Side-chain changes in a minibinder against a DUF2059 protein

The target was a DUF2059 domain-containing protein from Elstera.

Target sequence: MRNVSINIIFTMILLLSPNGWAQQSADYQERRALVNELIELEGSRPNLEPIIDQMLQQMRAAILAKSPQREAEIDSLIASKLRPTMMNSLPAFYAEVDRIHAEVYTLEDLRASIAFLRTDAGKIFIDRQRRVSAKMQEAAGVWSHNFMGNLLKSLEQK

Starting binder sequence: MTFEEAKRRIEEAAEKHGNIRFYLAYLVAKTYEKTKDKEYSPRERELFEEFIEVFGKLAAKFL

The predicted pose of the binder on its target:
Amino acid sequence: MRNVSINIIFTMILLLSPNGWAQQSADYQERRALVNELIELEGSRPNLEPIIDQMLQQMRAAILAKSPQREAEIDSLIASKLRPTMMNSLPAFYAEVDRIHAEVYTLEDLRASIAFLRTDAGKIFIDRQRRVSAKMQEAAGVWSHNFMGNLLKSLEQK
Amino acid sequence: MTFEEAKRRIEEAAEKHGNIRFYLAYLVAKTYEKTKDKEYSPRERELFEEFIEVFGKLAAKFL
Repeated sequence: MRNVSINIIFTMILLLSPNGWAQQSADYQERRALVNELIELEGSRPNLEPIIDQMLQQMRAAILAKSPQREAEIDSLIASKLRPTMMNSLPAFYAEVDRIHAEVYTLEDLRASIAFLRTDAGKIFIDRQRRVSAKMQEAAGVWSHNFMGNLLKSLEQK
Repeated sequence: MTFEEAKRRIEEAAEKHGNIRFYLAYLVAKTYEKTKDKEYSPRERELFEEFIEVFGKLAAKFL
């Protein structure tokens, strides 16, 4: 009983997946290529360096408020470790964005979206969307700066 | 709050709210864990973990 049951379960597990994985991988790679093309057409990889610098300044202020005597250590850690690590994390962040797009969009969706974005109407849409996005990023940066600053201050007081 | 608790809360906040700042903080914390024994002095580890704990407290308010 024991030996036969273990072998049956092990055999069933081994038989479940071989051809689907290979086909899924090829389909996935085509979707990733089309996602990359879509994002390039949209111009939708924002420059995140200002956001990183805002985060670092807010973190710096919070730690300095608690430990003003550590300013040199804090600045050294930011320059030598925190900022480089955040900047070097951007490729992994963008890869995750692309993975999520590939999970959400079908090949048909991607082909249709790319075809639209190459028309005159699509080019106008992209131009307007980029202009709106830039204004929204400016507004969100101001809100996030004020919000994070107020929250960090509240953590210091409590 | 411990560093491990802060990291978990940052991840949850990034996933729940789609906030890019928490997502970047999470990626930085993961990179730190992979490299801390090799690239960080004990003093630098202490300070880095204080930075992450600040973000963990912020994340907790969003959860």

All structures and binding effects described here were predicted by computation, and none was measured in a laboratory.

The first mutant, Y40T/L47V/F62Y, ranked far lower than the starting design, which served as the reference. In that design, the binder's loop residue Tyr40 lay against target Leu77 and Lys81. On binder helix 3, Leu47 met target Glu73, Ile74 and Leu77, while Phe62 met target Phe147. The mutant could not be placed reliably. Shrinking both side chains around target Leu77 may have removed needed hydrophobic cover.

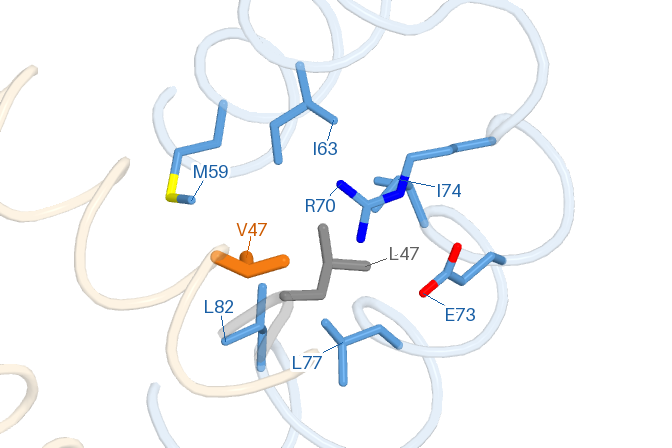
Binder change L47V is shown near target Glu73, Ile74 and Leu77, with the old side chain gray, the new one orange and target residues blue. These views use one predicted model apiece and draw its polar contacts as dashes; the text counts only contacts that most of the models share.

F55W/L58M/F62Y left predicted binding about the same. At binder position 55, tryptophan kept the phenylalanine's contacts with target Met55 and Met59 and also reached Met86. Binder Met58 stayed on target Met148 but exchanged Leu151 for Leu152, and binder Tyr62 still met target Phe147. Binder Tyr40 gained a hydrogen bond to target Thr85. The flexible methionines apparently accommodated a larger ring without net benefit, and the changes were not kept.

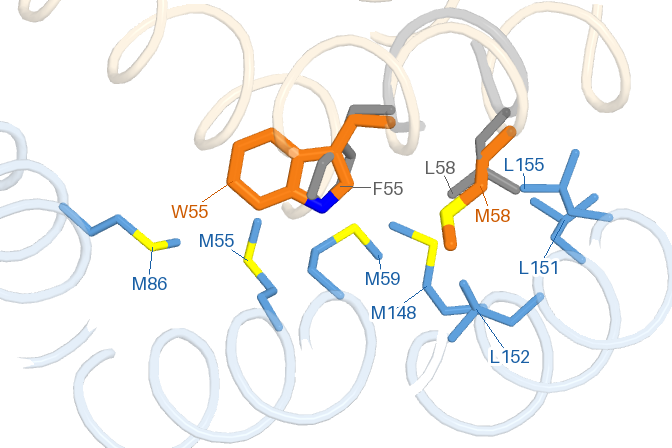
Binder changes F55W/L58M are shown with target Met55, Met59, Met86 and Met148.

R43Q/E44K was predicted to weaken binding greatly. Binder Arg43 had formed a salt bridge with target Glu73, and binder Glu44 had paired with target Lys81 while resting against Leu77. No dependable complex emerged. Placing a lysine opposite target Lys81 could have turned attraction into repulsion, although that change was not tested alone.

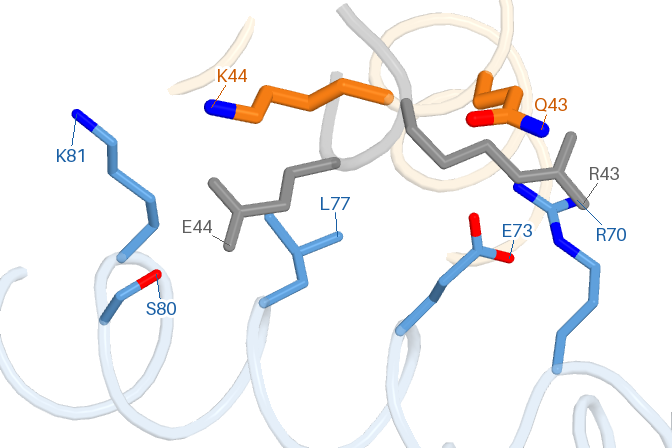
Binder changes R43Q/E44K are shown with target Arg70, Glu73, Leu77 and Lys81.

Y23S/A25D/F51K ranked far below the reference. Binder Tyr23 had touched target Phe93, and binder Ala25 had grazed target Met55. Binder Phe51 had occupied a hydrophobic patch made of target Met59, Ile63, Ile74, Leu77, Ile78 and Leu82. The mutant's binding mode was uncertain, but losing aromatic surface and bringing charges against nonpolar residues were both plausible costs.

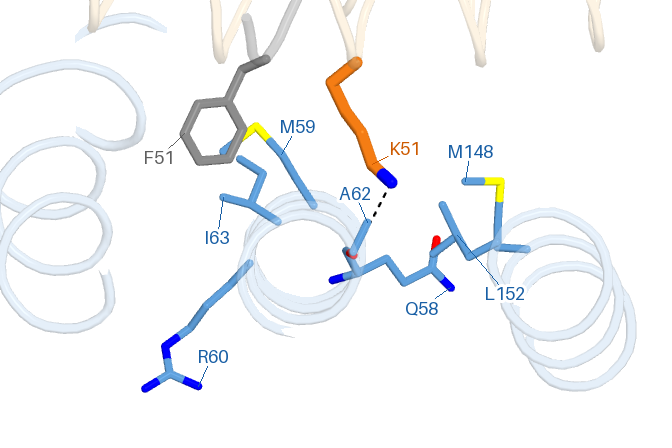
Binder change F51K is shown with target Met59, Ala62 and Ile63.

With V28Y/R43N/E46D, the binder was predicted to bind much more weakly. Its Val28, on helix 2, had sat against target Thr85 and Met86, its Arg43 had paired with target Glu73, and its Glu46 had lacked a consistent partner. Tyrosine may have been too bulky for the valine's site, though there was no trustworthy complex in which to check this.

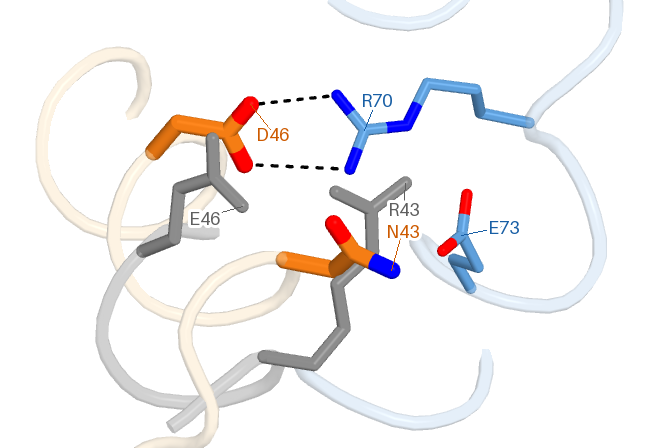
Binder changes R43N/E46D are shown with target Arg70 and Glu73.

E39P/E44K ranked far lower. Both original binder residues had engaged target Lys81, Glu39 through a backbone hydrogen bond and Glu44 through its salt bridge. The mutant found no convincing position on the target. Proline might have distorted the end of binder helix 2, and the charge reversal near target Lys81 was again a possible cause.

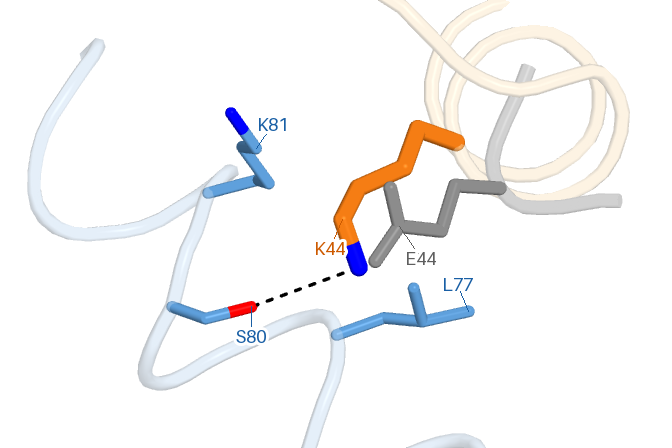
Binder change E44K is shown with target Leu77, Ser80 and Lys81.

I20G/V28I/Y40S was predicted to weaken binding sharply. On binder helix 2, Ile20 had contacted target Leu48 and Phe93, and Val28 had contacted target Thr85 and Met86. Binder Tyr40 had covered target Leu77 and Lys81. Glycine and serine offer little packing surface, and glycine also tends to destabilize helices. With no reliable placement, those likely costs could not be separated from the extra bulk of isoleucine.

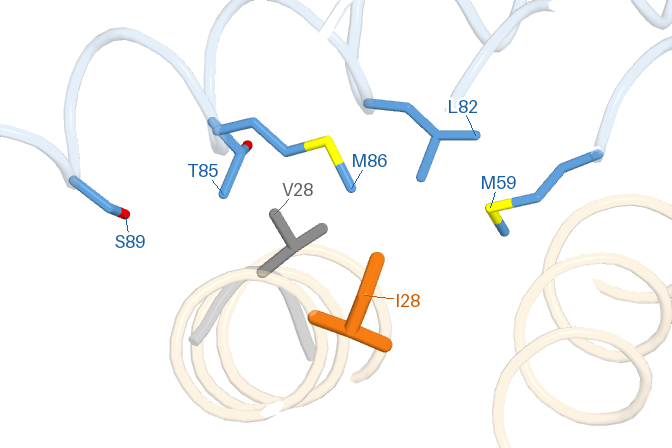
Binder change V28I is shown with target Leu82, Thr85 and Met86.

E44I/F51V/F55I ranked much lower than the reference. It removed the binder carboxylate paired with target Lys81, along with both binder rings that had touched target Met59 and its hydrophobic neighbors. The new contacts could not be established. Placing several beta-branched residues in helix 3 may have destabilized it while also thinning the interface, but no single change could be blamed.

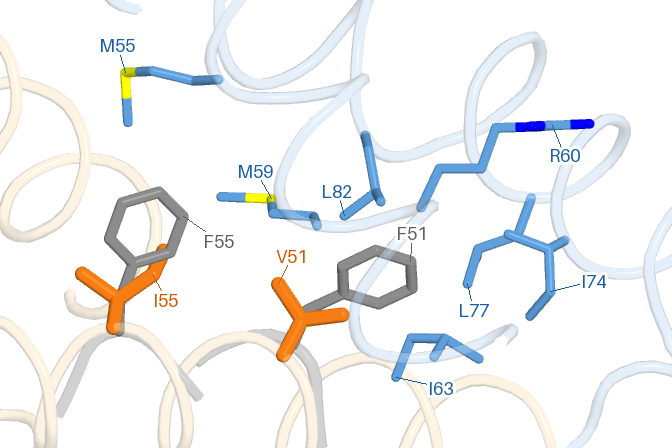
Binder changes F51V/F55I are shown with target Met55, Met59, Ile63 and Leu82.

L58Q/K61E ranked about level with the reference and was not carried forward. Binder Leu58 had touched target Met148 and Leu151, whereas glutamine touched Phe147 and Leu151. Binder Lys61 had been near the like charge of target Lys158, whereas glutamate met target Phe147 and hydrogen-bonded to Ser154. The binder shifted, and its Arg21 gained a hydrogen bond to target Gln58. This end of helix 3 seemed tolerant of polar replacements.

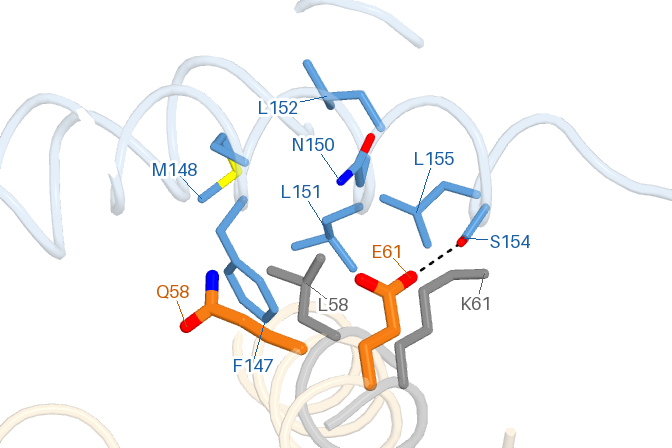
Binder changes L58Q/K61E are shown with target Phe147, Met148, Leu151 and Ser154.

I20W/R21T was predicted to bind more weakly. In a shifted complex, binder Trp20 retained the isoleucine's contacts with target Leu48 and Phe93 and added Pro46. Binder Thr21 kept only target Met55, losing the arginine's contact with Ile51 and its hydrogen bond to Gln54. Either the shorter reach of threonine or displacement by the large indole could have explained the decline.

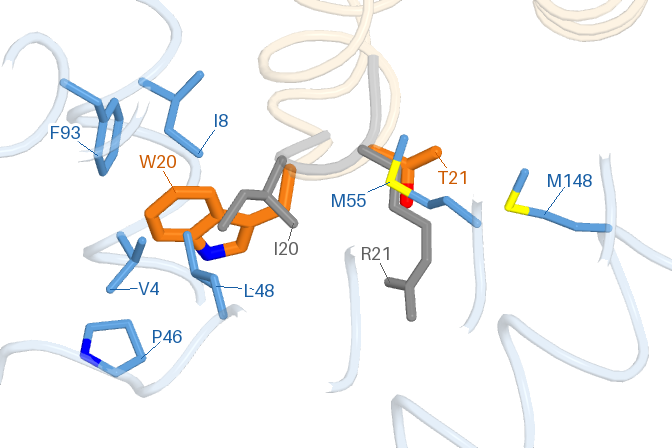
Binder changes I20W/R21T are shown with target Pro46, Leu48, Met55 and Phe93.

E50N/K57R/F62L ranked far lower. Binder Glu50 had formed a salt bridge with target Arg70, binder Lys57 had touched target Leu155 near the positive Lys66, and binder Phe62 had met target Phe147. The changes removed a negative charge and a ring while preserving the unfavorable positive charge. The resulting complex was too uncertain to show which mattered.

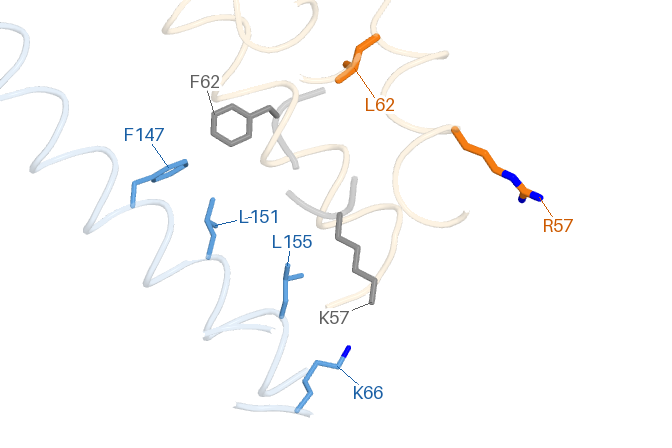
Binder changes K57R/F62L are laid onto the earlier design's pose, with target Lys66, Phe147 and Leu155.

L27A/T31E/V54Y was predicted to strengthen binding and became the reference. Binder Val54 had only brushed the target, whereas Tyr54 lay against target Met59 and Ala62. Binder Ala27 gave up the leucine's packing against target Ser89 and Phe93, and binder Glu31 kept the threonine's contact with target Thr85. Nearby, binder Tyr23 settled against target Ser89 and hydrogen-bonded to its backbone, and binder Leu24 reached target Met86.

The new ring may have filled unused space while the smaller alanine let helix 2 settle, but their contributions were not separated. The gain came despite the loss of the salt bridges from binder Glu44 and Glu50 to target Lys81 and Arg70, suggesting that neither was indispensable.

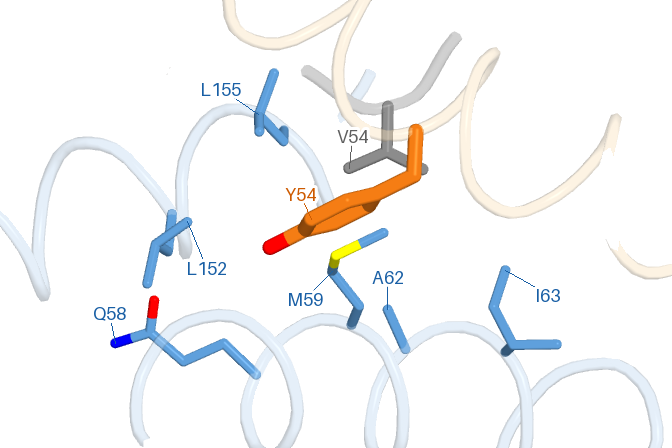
Binder change V54Y is shown with target Met59, Ala62 and Ile63.

R43W/E50T/F51L ranked below the new reference. Binder Trp43 rested on target Glu73, replacing the arginine's salt bridge to that residue and losing its backbone hydrogen bond with target Arg70. Binder position 50 went from marginal contact to none that persisted. Binder Leu51 kept target Met59 and Ile63 but lost Leu77, Ile78 and Leu82. Binder Tyr54 also left target Met59, while binder Tyr23 lost its packing against target Ser89 and gained a hydrogen bond to the Phe93 backbone. Looser packing across the interface was a plausible explanation.

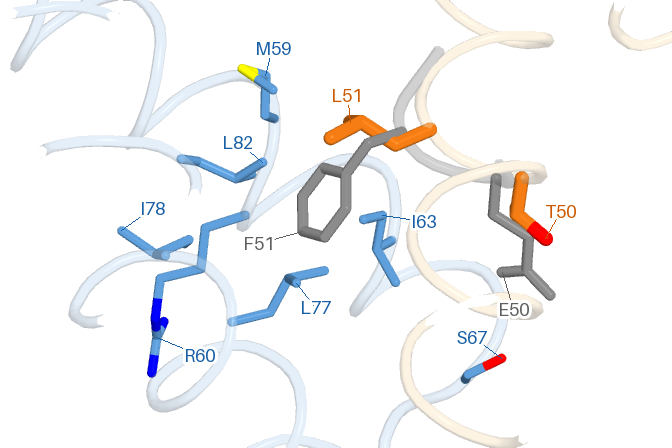
Binder changes E50T/F51L are shown with target Met59, Ile63, Ser67 and Leu82.

For L47A/L58F, much weaker binding was predicted. Binder Leu47 had fitted among target Arg70, Glu73, Ile74 and Leu77, but alanine reached only Leu77. Binder Phe58 touched target Met148 and Leu151, where leucine had touched Leu151, Leu152 and Leu155. Binder Tyr23 and Leu24 lost their recently gained contacts, although binder Glu50 paired with target Arg70 again. Since position 58 had tolerated other replacements, the truncation at 47 was the likelier cause.

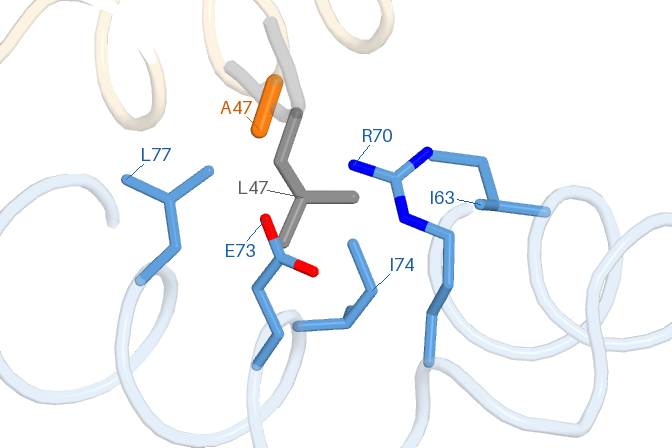
Binder change L47A is shown with target Arg70, Glu73, Ile74 and Leu77.

F48Y/F51V was predicted to bind more tightly, and both changes were carried into the reference. Binder Tyr48 kept the phenylalanine's contacts with target Leu77 and Leu82. Binder Val51 retained target Met59 and Leu82 but gave up Ile63, Leu77 and Ile78. Elsewhere, binder Glu39 gained a salt bridge to target Lys81 and binder Phe55 reached target Met86, while binder Tyr40 and Glu44 left target Leu77.

The local contacts did not explain the gain, which may have come from a better fit of the surrounding residues. F51V had also appeared in the far lower-ranked E44I/F51V/F55I, so the outcome with valine evidently depended on the rest of the sequence.

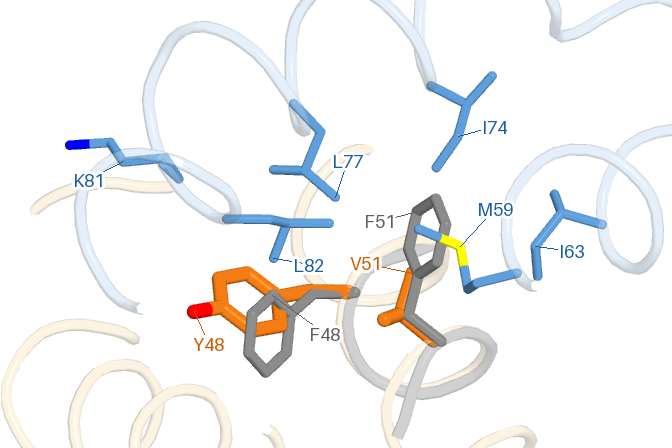
Binder changes F48Y/F51V are shown with target Met59, Leu77 and Leu82, the old binder laid onto the new pose.

R21K/R43N made little difference to the ranking, and the reference stayed. Binder Lys21 preserved contact with target Ile51 and Met55 but lost the hydrogen bond to Gln54. Binder Asn43 kept only the backbone hydrogen bond with target Arg70. Losing the salt bridge to target Glu73 may have been offset by relief of the repulsion from Arg70. At binder position 21, a long side chain seemed more useful than the hydrogen bond.

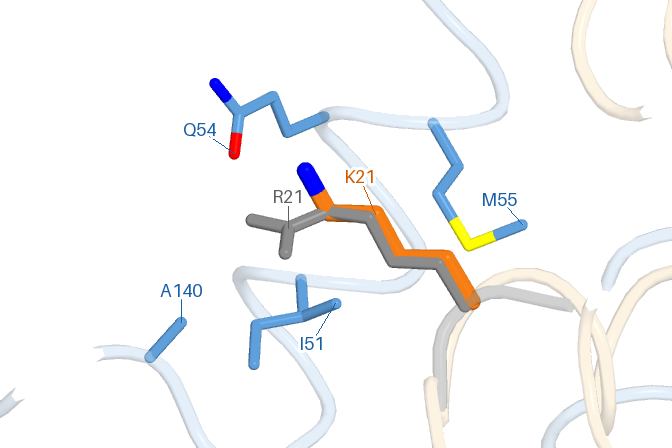
Binder change R21K is shown with target Ile51, Gln54 and Met55.

A25R/K30T/E46D ranked far below the reference. Binder Ala25 had grazed target Met55 and Met86, but arginine found no lasting partner. Binder Thr30 just reached target Ser89, where lysine had made no steady contact, and binder Asp46 preserved the glutamate's salt bridge to target Arg70. The binder moved: its Glu44 replaced Glu39 in pairing with target Lys81, its Tyr40 and Val51 reached target Leu77 and Ile63 respectively, and its Tyr23 lost packing against target Ser89. These exchanges did not clearly explain so large a drop, though arginine may have fitted poorly in the alanine's space.

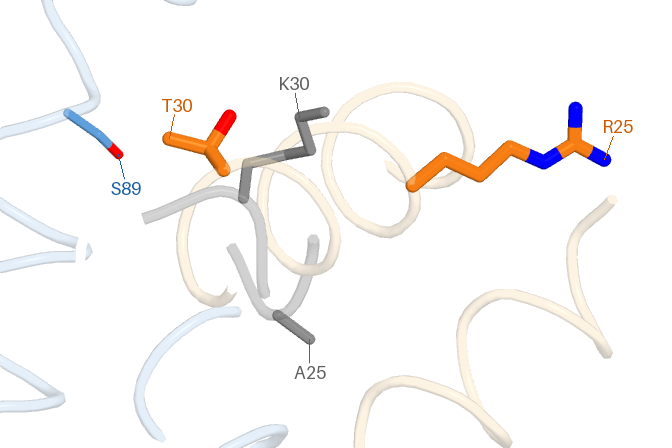
Binder changes A25R/K30T are shown with target Ser89, the old binder laid onto the new pose.

With E46L/E50L, predicted binding was essentially unchanged, and neither change was kept. Binder Leu46 lost the glutamate's salt bridge to target Arg70, and binder Leu50 only skimmed target Ile63, against which glutamate had rested. That salt bridge appeared dispensable, and neither leucine found much nonpolar surface to cover.

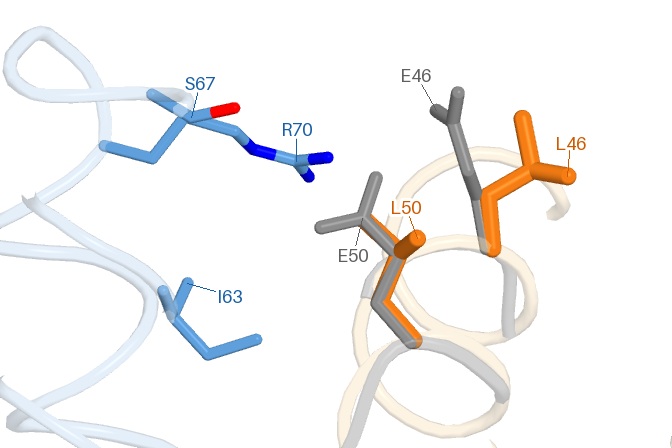
Binder changes E46L/E50L are shown with target Ile63, Ser67 and Arg70.

A14I/L47D was predicted to weaken binding greatly. Position 14, on binder helix 1, went from no regular contact to a glancing one with target Asn7. Binder Asp47 still touched target Leu77 and formed a salt bridge with Arg70, but it lost the leucine's contact with Ile74 and sat near the negative Glu73. As the binder shifted, its Tyr23 moved from target Ser89 to Phe93. At target Lys81, binder Glu39 traded its salt bridge for a backbone hydrogen bond, and binder Tyr48 gained a contact. The new charge pair was probably a poor substitute for leucine's hydrophobic fit.

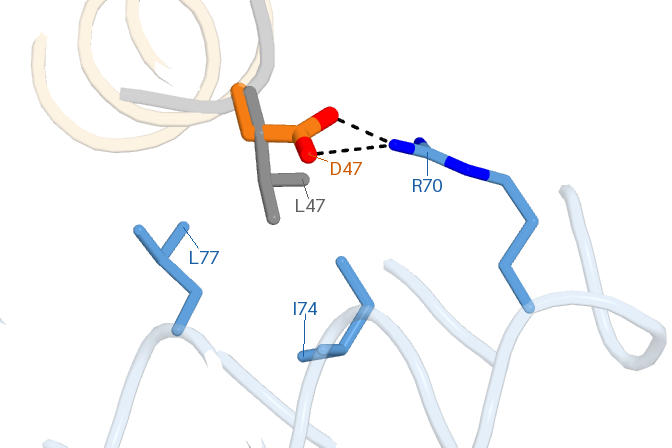
Binder change L47D is shown with target Arg70, Ile74 and Leu77, the old binder laid onto the new pose.

The best design overall carried L27A/T31E/F48Y/F51V/V54Y. It ranked far higher than the starting design, and its interface was predicted with confidence.

Final binder sequence: MTFEEAKRRIEEAAEKHGNIRFYLAYAVAKEYEKTKDKEYSPRERELYEEVIEYFGKLAAKFL

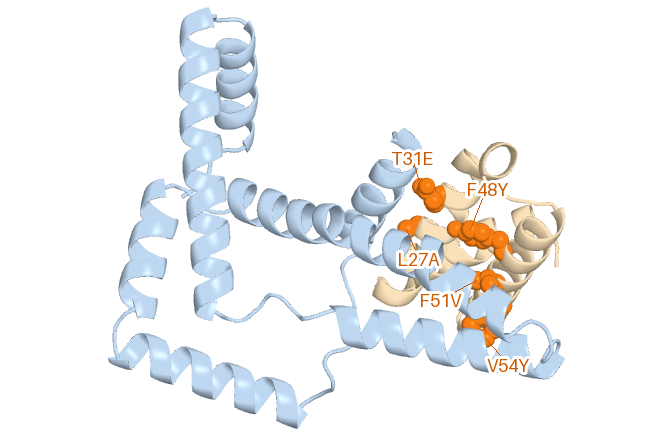
The whole final complex is shown with the target pale blue, the binder pale orange and the side chains that differ from the start as orange spheres.

The predictions favored a largely hydrophobic face built from binder helices 2 and 3. On helix 3, this meant leucine at 47 against target Ile74 and Leu77, an aromatic ring at 48 against target Leu77 and Leu82, tyrosine at 54 against target Met59 and Ala62, and an aromatic ring at 55 among target Met55, Met59 and Met86. Binder position 51 suited a nonpolar residue, with valine favored in the company of Tyr48 and Tyr54. On helix 2, aliphatic Ile20, Leu24 and Val28 covered a target surface including Leu48, Met55, Met86 and Phe93. Binder Tyr23 bonded to the backbone of target Ser89, a long side chain at 21 reached target Ile51, and alanines occupied 25 and 27. Binder Glu39 and Tyr40 engaged target Lys81.

The predictions disfavored small or charged residues at binder position 47, charges at 25 or 51, small polar residues at 40, added bulk at 28 and lysine at 44, although each was seen only alongside other changes. Binder positions 43, 46, 50, 58 and 61 each accepted some replacement without gain, so preserving the hydrophobic fit appeared to matter more than keeping any particular salt bridge at its edge.